How does a small protein grip a surface where oily side chains lie beside charged ones? Covering the oily groups frees them from water, but covering a charge is costly unless it finds a partner. That is the problem posed by this site on an outer membrane lipoprotein BamD-like domain-containing protein from unclassified Bacteroidota. Every structure and outcome here is computed by a predictive model, and none comes from a binding experiment.

The target sequence: MKTKFLFSALSIAFFFLSCSSSSQKDMGLKKQIDNLEGKLFSQESEYNADDAKQLMDLYIRFADSLPSDSLTPEYLFKAADISMYVSDGMTTIRLLDRIMNNYSMHEKASVSLFLKAFIFDTKLNDTASAHVYYNQYIENYPDKEFNEDARNAIRNLGKTPEQLIDEFEKMNAGIE

The starting minibinder, 70 residues long: MSEEEKFIYKLDIIAKANIDALLKLLGPMAKDEKKKEYFKKFLERAEKDKGKYFSEEDIEILKEIYELIK

Each round makes a change to the binder and compares it with the current lead, the best design so far.

## Round 1: Leu26→Ala

Q: What follows when Leu26→Ala shortens a side chain in helix 2?

A: The design ranks worse. Alanine still touches target Phe168, but probably covers less of the ring than leucine does. Elsewhere, binder Lys52 loses its hydrogen bonds to target Ser45 and its contact with Tyr47. The starting design remains the current lead.

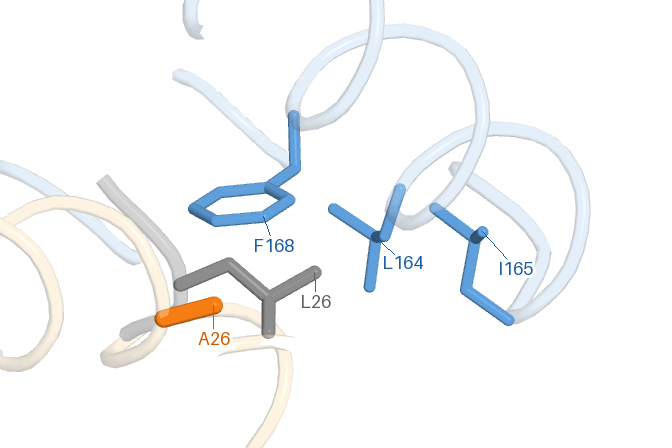
Leu26→Ala, with the old side chain gray, the new one orange, and target Leu164, Ile165 and Phe168 blue. Here and below, any dashes link polar atoms that lie close in one sampled model; the text counts only contacts that most of the models share.

## Round 2: Ile14→Lys

Q: Ile14→Lys puts a positive charge on helix 1. How does it fare?

A: The calculation favors it, and it joins the current lead. Lysine keeps isoleucine's contact with target Phe118 and adds a salt bridge to target Asp149, while binder Leu26 reaches target Ile165. A hydrocarbon stem with a charged tip seems well suited to a ring lying beside an acid.

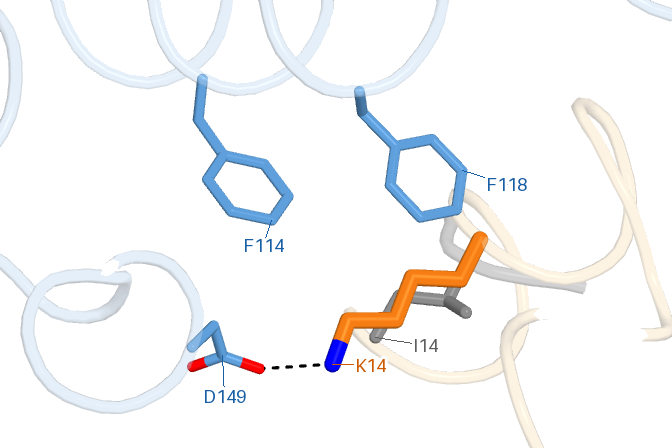
Ile14→Lys with target Phe114, Phe118 and Asp149.

## Round 3: Leu26→Asn

Q: What about Leu26→Asn, a polar side chain of similar size in helix 2?

A: This ranks far worse. Leucine rests against target Ile165 and Phe168, whereas the variant cannot be placed reliably on the target. An amide probably pays to shed water on this oily patch and gets no hydrogen bond in return.

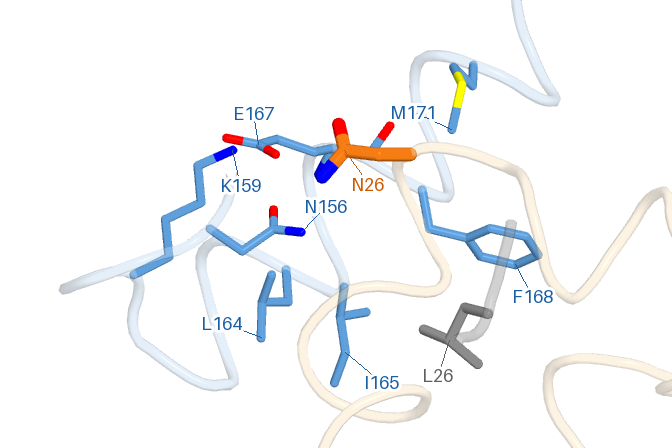
Leu26→Asn laid onto the earlier design's pose, near target Leu164, Ile165, Phe168 and Met171.

## Round 4: Ala30→Ser

Q: Ala30→Ser adds a hydroxyl farther along helix 2. What is the effect?

A: The ranking is about the same. Serine meets target Phe168 as alanine does, suggesting that either small residue fits. Binder Ala17 picks up a contact with target Met84, but the current lead keeps Ala30.

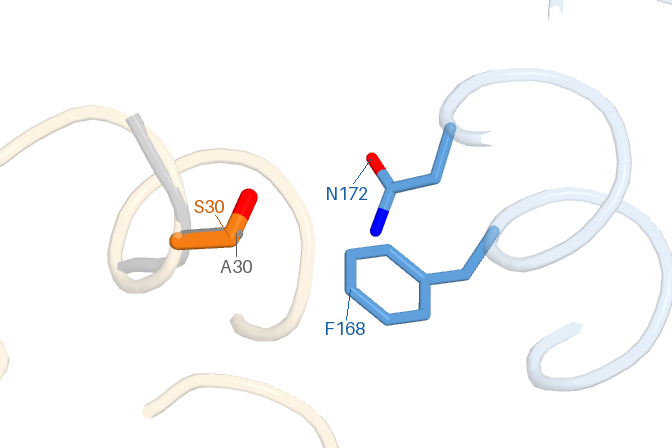
Ala30→Ser beside target Phe168 and Asn172.

## Round 5: Asn18→Gly

Q: How does the loop after helix 1 respond to Asn18→Gly?

A: The change is strongly disfavored by the calculation. Asparagine lies against target Thr122 and hydrogen-bonds to its backbone. Glycine makes no lasting contact, and binder Leu26 also loses target Ile165. Removing the side chain probably costs an anchor and loosens the loop.

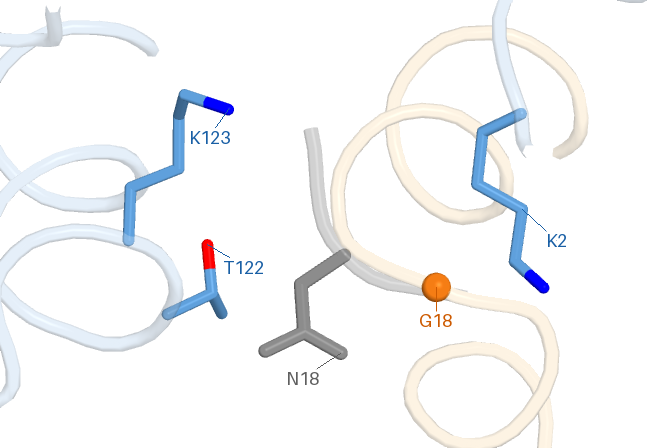
Asn18→Gly with target Thr122 and Lys123.

## Round 6: Lys16→Met

Q: Lys16→Met keeps a long side chain in helix 1 but removes its charge. Where does it rank?

A: It ranks far worse. Lysine leans on target Tyr85, and with methionine the model finds no trustworthy arrangement of the complex. The charge may matter, but that contact alone does not explain so large a drop.

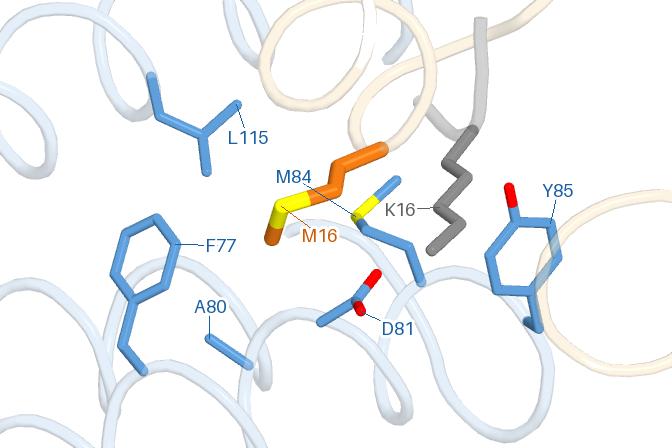
Lys16→Met among target Phe77, Asp81, Met84 and Tyr85.

## Round 7: Gly27→Pro

Q: What happens when Gly27→Pro brings a rigid ring into helix 2?

A: The variant ranks better and becomes the current lead. Glycine only grazes target Phe168 and Met171, while proline settles against both, although binder Leu26 gives up target Ile165. Proline often disrupts helices, but here its added nonpolar surface, and perhaps its stiffness, appear to outweigh that cost.

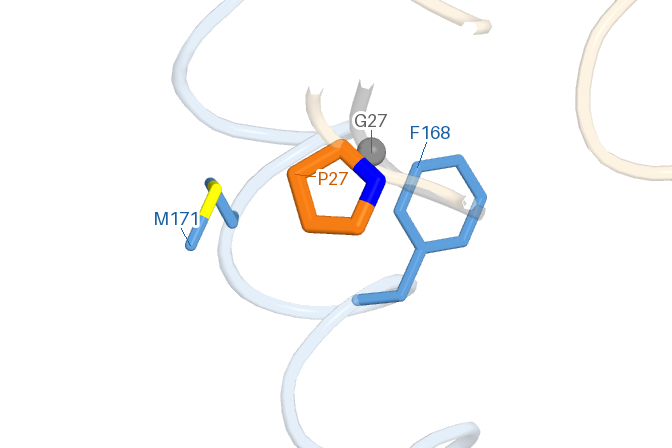
Gly27→Pro beside target Phe168 and Met171.

## Round 8: Leu26→Phe

Q: With Lys14 and Pro27 in place, how does the aromatic change Leu26→Phe do in helix 2?

A: It ranks far worse. Contact with target Phe168 persists, but the binder shifts. Among other rearrangements, binder Ile13 gains target Phe77, while binder Asp20, Leu23 and Lys24 lose their links to target Pro161, Leu164 and Asn152, respectively. Taken with alanine and asparagine, this suggests that the position needs leucine's shape as well as its oiliness.

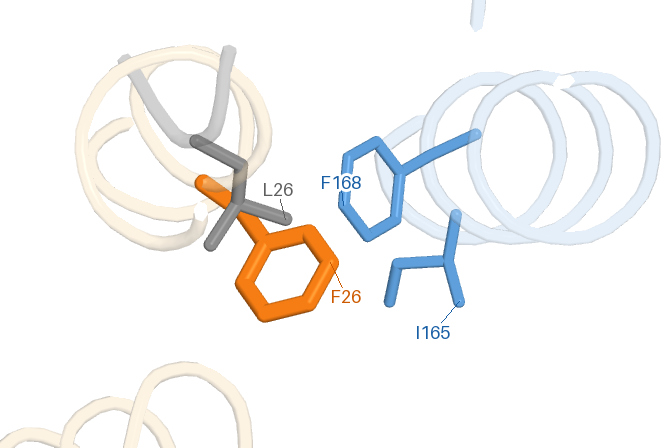
Leu26→Phe with target Ile165 and Phe168.

## Round 9: Lys10→Arg

Q: Lys10→Arg trades one positive group for another in helix 1. What does the calculation make of it?

A: It is heavily disfavored. Arginine keeps the salt bridge to target Asp149 and still touches Glu145 and Phe146, but lacks lysine's hydrogen bond to the Glu145 backbone and its packing against Asp149. Binder Lys24 also loses target Asn156. The broad guanidinium group may fit poorly where a compact amine serves both partners.

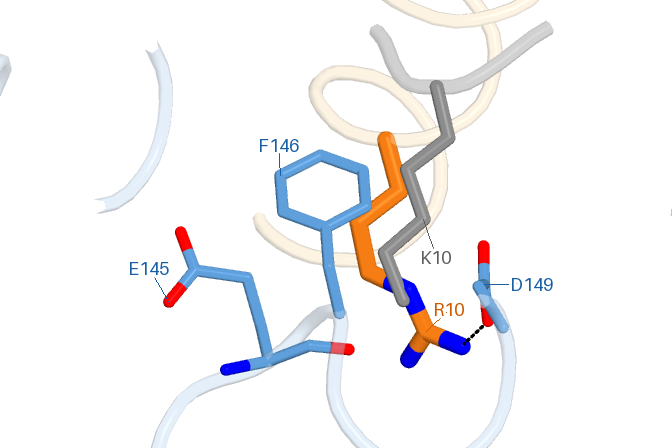
Lys10→Arg near target Glu145, Phe146 and Asp149.

## Round 10: Lys14→Leu

Q: What if Lys14→Leu tries a different hydrocarbon at this helix 1 position?

A: The result ranks worse. Leucine contacts target Phe114 as well as Phe118, but the bridge to Asp149 disappears, and binder Lys10 lets go of target Glu145. Since isoleucine and leucine both trail lysine, the charge is the likely advantage.

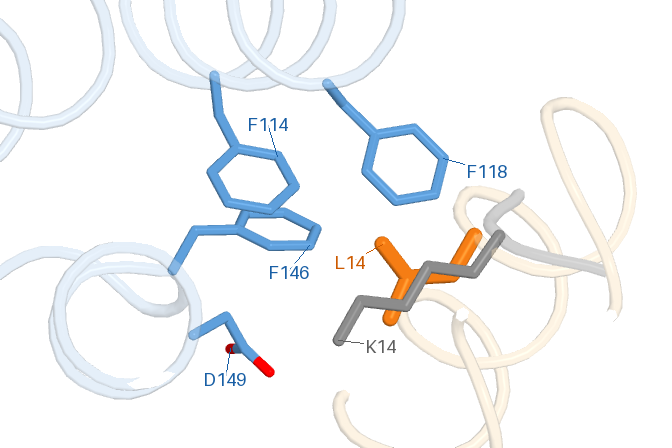
Lys14→Leu with target Phe114, Phe118, Phe146 and Asp149.

## Round 11: Ala17→Glu

Q: Ala17→Glu places an acid at the end of helix 1. What comes of it?

A: The design ranks far worse. Alanine sits against target Phe118, with a backbone hydrogen bond to target Lys123, whereas the variant has no dependable placement. There may be too little room, or too little water, for a carboxylate.

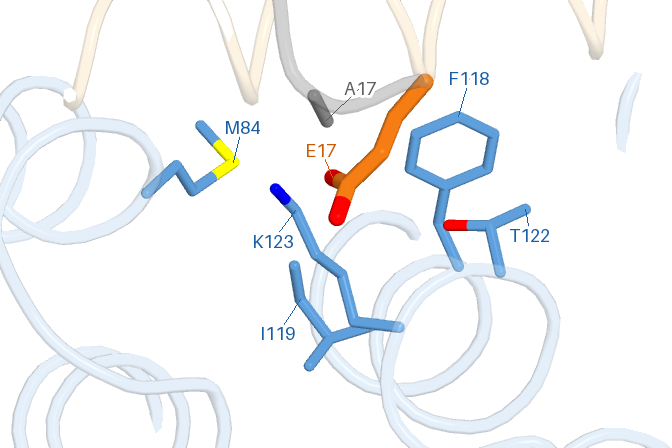
Ala17→Glu laid onto the earlier design's pose, among target Met84, Phe118, Thr122 and Lys123.

## Round 12: Leu23→Val

Q: How does helix 2 take Leu23→Val, which removes one carbon?

A: The calculation disfavors it. Valine touches the same target residues as leucine, Pro161, Leu164 and Ile165, and contacts elsewhere are both gained and lost, so they offer no clear explanation. Valine's shorter reach or weaker preference for helices could be responsible.

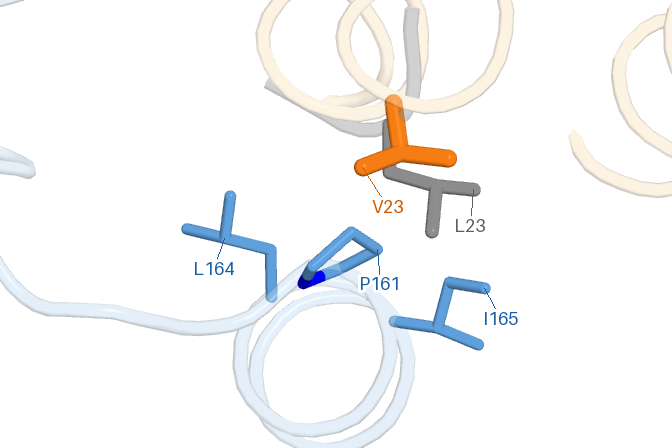
Leu23→Val beside target Pro161, Leu164 and Ile165.

## Round 13: Ala30→Trp

Q: Ala30→Trp gives helix 2 the largest side chain of all. Where does that land?

A: It ranks far worse. Tryptophan adds target Met171 to the Phe168 contact, but the binder moves. Its Asp20 leaves target Pro161, its Lys24 loses the backbone hydrogen bond to target Asn152, and its Lys10 no longer packs against target Asp149. The bulk seems to push the binder out of position.

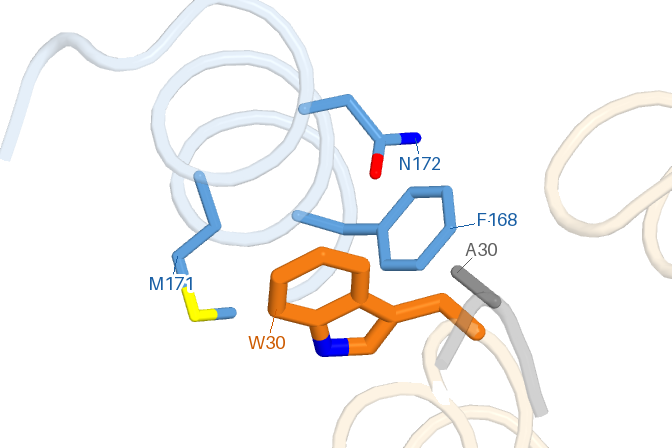
Ala30→Trp with target Phe168, Met171 and Asn172.

## Round 14: Leu68→Ile

Q: Over in helix 4, what does moving a methyl branch with Leu68→Ile do?

A: The change is strongly disfavored. Leucine merely brushes target Phe168, Glu169 and Asn172, while isoleucine makes fuller contact with Phe168. These contacts do not account for the result, which might instead reflect the binder's own folding.

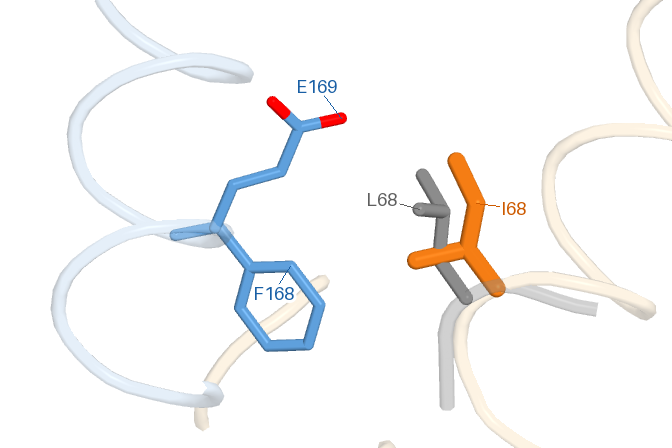
Leu68→Ile near target Phe168 and Glu169.

## Round 15: Ala30→Met

Q: How does a long, flexible side chain fare in helix 2, as in Ala30→Met?

A: It ranks worse than the current lead. Methionine keeps target Phe168 and reaches Asn172, but the binder shifts. Binder Pro27 loses target Phe168, and the links to target Pro161 from Asp20 and to Asn152 from Lys24 break as they do with tryptophan. Serine's tolerance points to size as the likely limit.

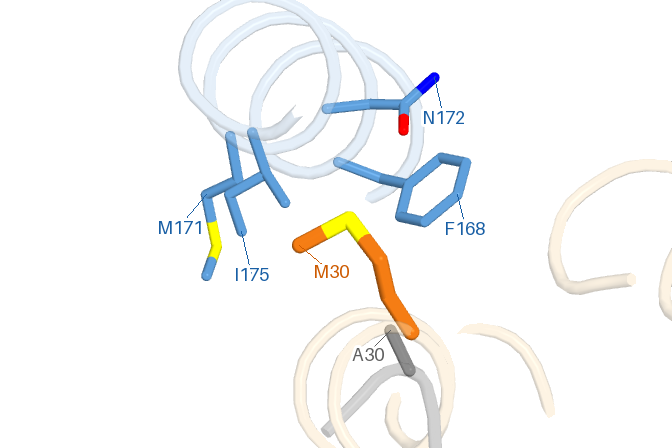
Ala30→Met among target Phe168, Met171, Asn172 and Ile175.

## Round 16: Lys24→Arg

Q: Lys24→Arg exchanges positive groups in helix 2. What is the verdict?

A: The calculation favors it, and Arg24 enters the current lead. Arginine retains the salt bridge to target Asp121 and the contacts with Asn156 and Leu164, though the backbone hydrogen bond to Asn152 goes. No new contact explains the gain; the guanidinium may simply meet the acid at a better angle.

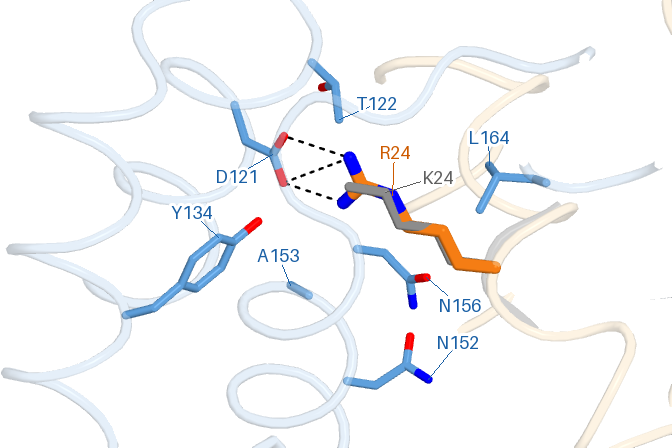
Lys24→Arg with target Asp121, Asn152, Asn156 and Leu164.

## Round 17: Ala21→Glu

Q: What results when Ala21→Glu adds a negative charge early in helix 2?

A: This variant ranks worse, so alanine stays. Glutamate keeps target Phe118 and adds Thr122, but comes close to target Asp121. Repulsion between the acids probably outweighs the gains, which include a backbone hydrogen bond between binder Arg24 and target Asn152.

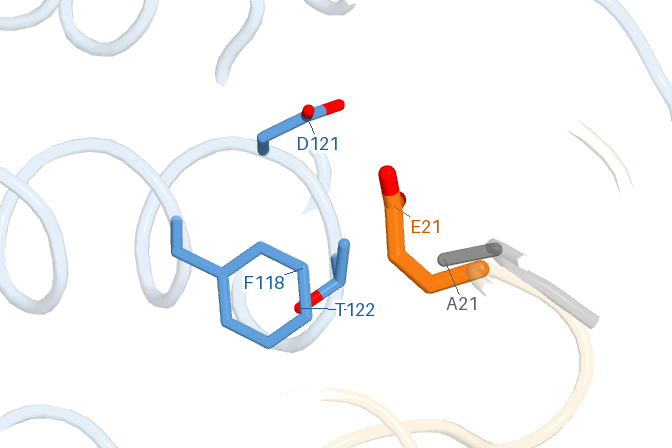
Ala21→Glu beside target Phe118, Asp121 and Thr122.

## What this target wants

The best design overall carries Ile14→Lys + Gly27→Pro + Lys24→Arg. It ranks far better than the start, and its interface is predicted with confidence.

Its sequence: MSEEEKFIYKLDIKAKANIDALLRLLPPMAKDEKKKEYFKKFLERAEKDKGKYFSEEDIEILKEIYELIK

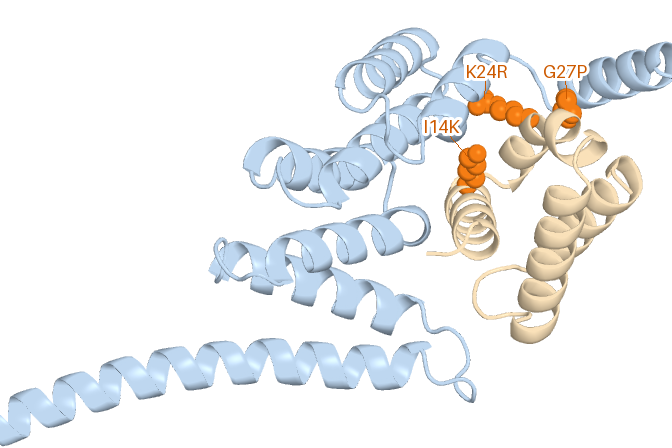
The whole final complex, with the target pale blue, the binder pale orange, and side chains that differ from the start as orange spheres.

The predictions favor positive binder side chains facing the target's acids: Lys10 and Lys14 at target Asp149, and Arg24 at target Asp121. Lysine and arginine are not interchangeable, since position 10 prefers the first and position 24 the second. The predictions also favor keeping binder Asn18 at the backbone of target Thr122 and binder Lys16, which starts out against target Tyr85.

Along the target's oily stretch from Pro161 to Met171, they favor nonpolar binder residues of matching size: leucine at 23 and 26, proline at 27, and something small at 30, where serine does about as well as alanine. Against target Phe118, alanine is preferred to glutamate at binder positions 17 and 21.

The changes to avoid, by these predictions, are acids at those two positions, shorter side chains at 23 or 26, a polar one at 26, extra bulk at 26 or 30, and isoleucine at 68. An added contact is no guarantee of a better ranking, especially when it displaces the rest of the interface.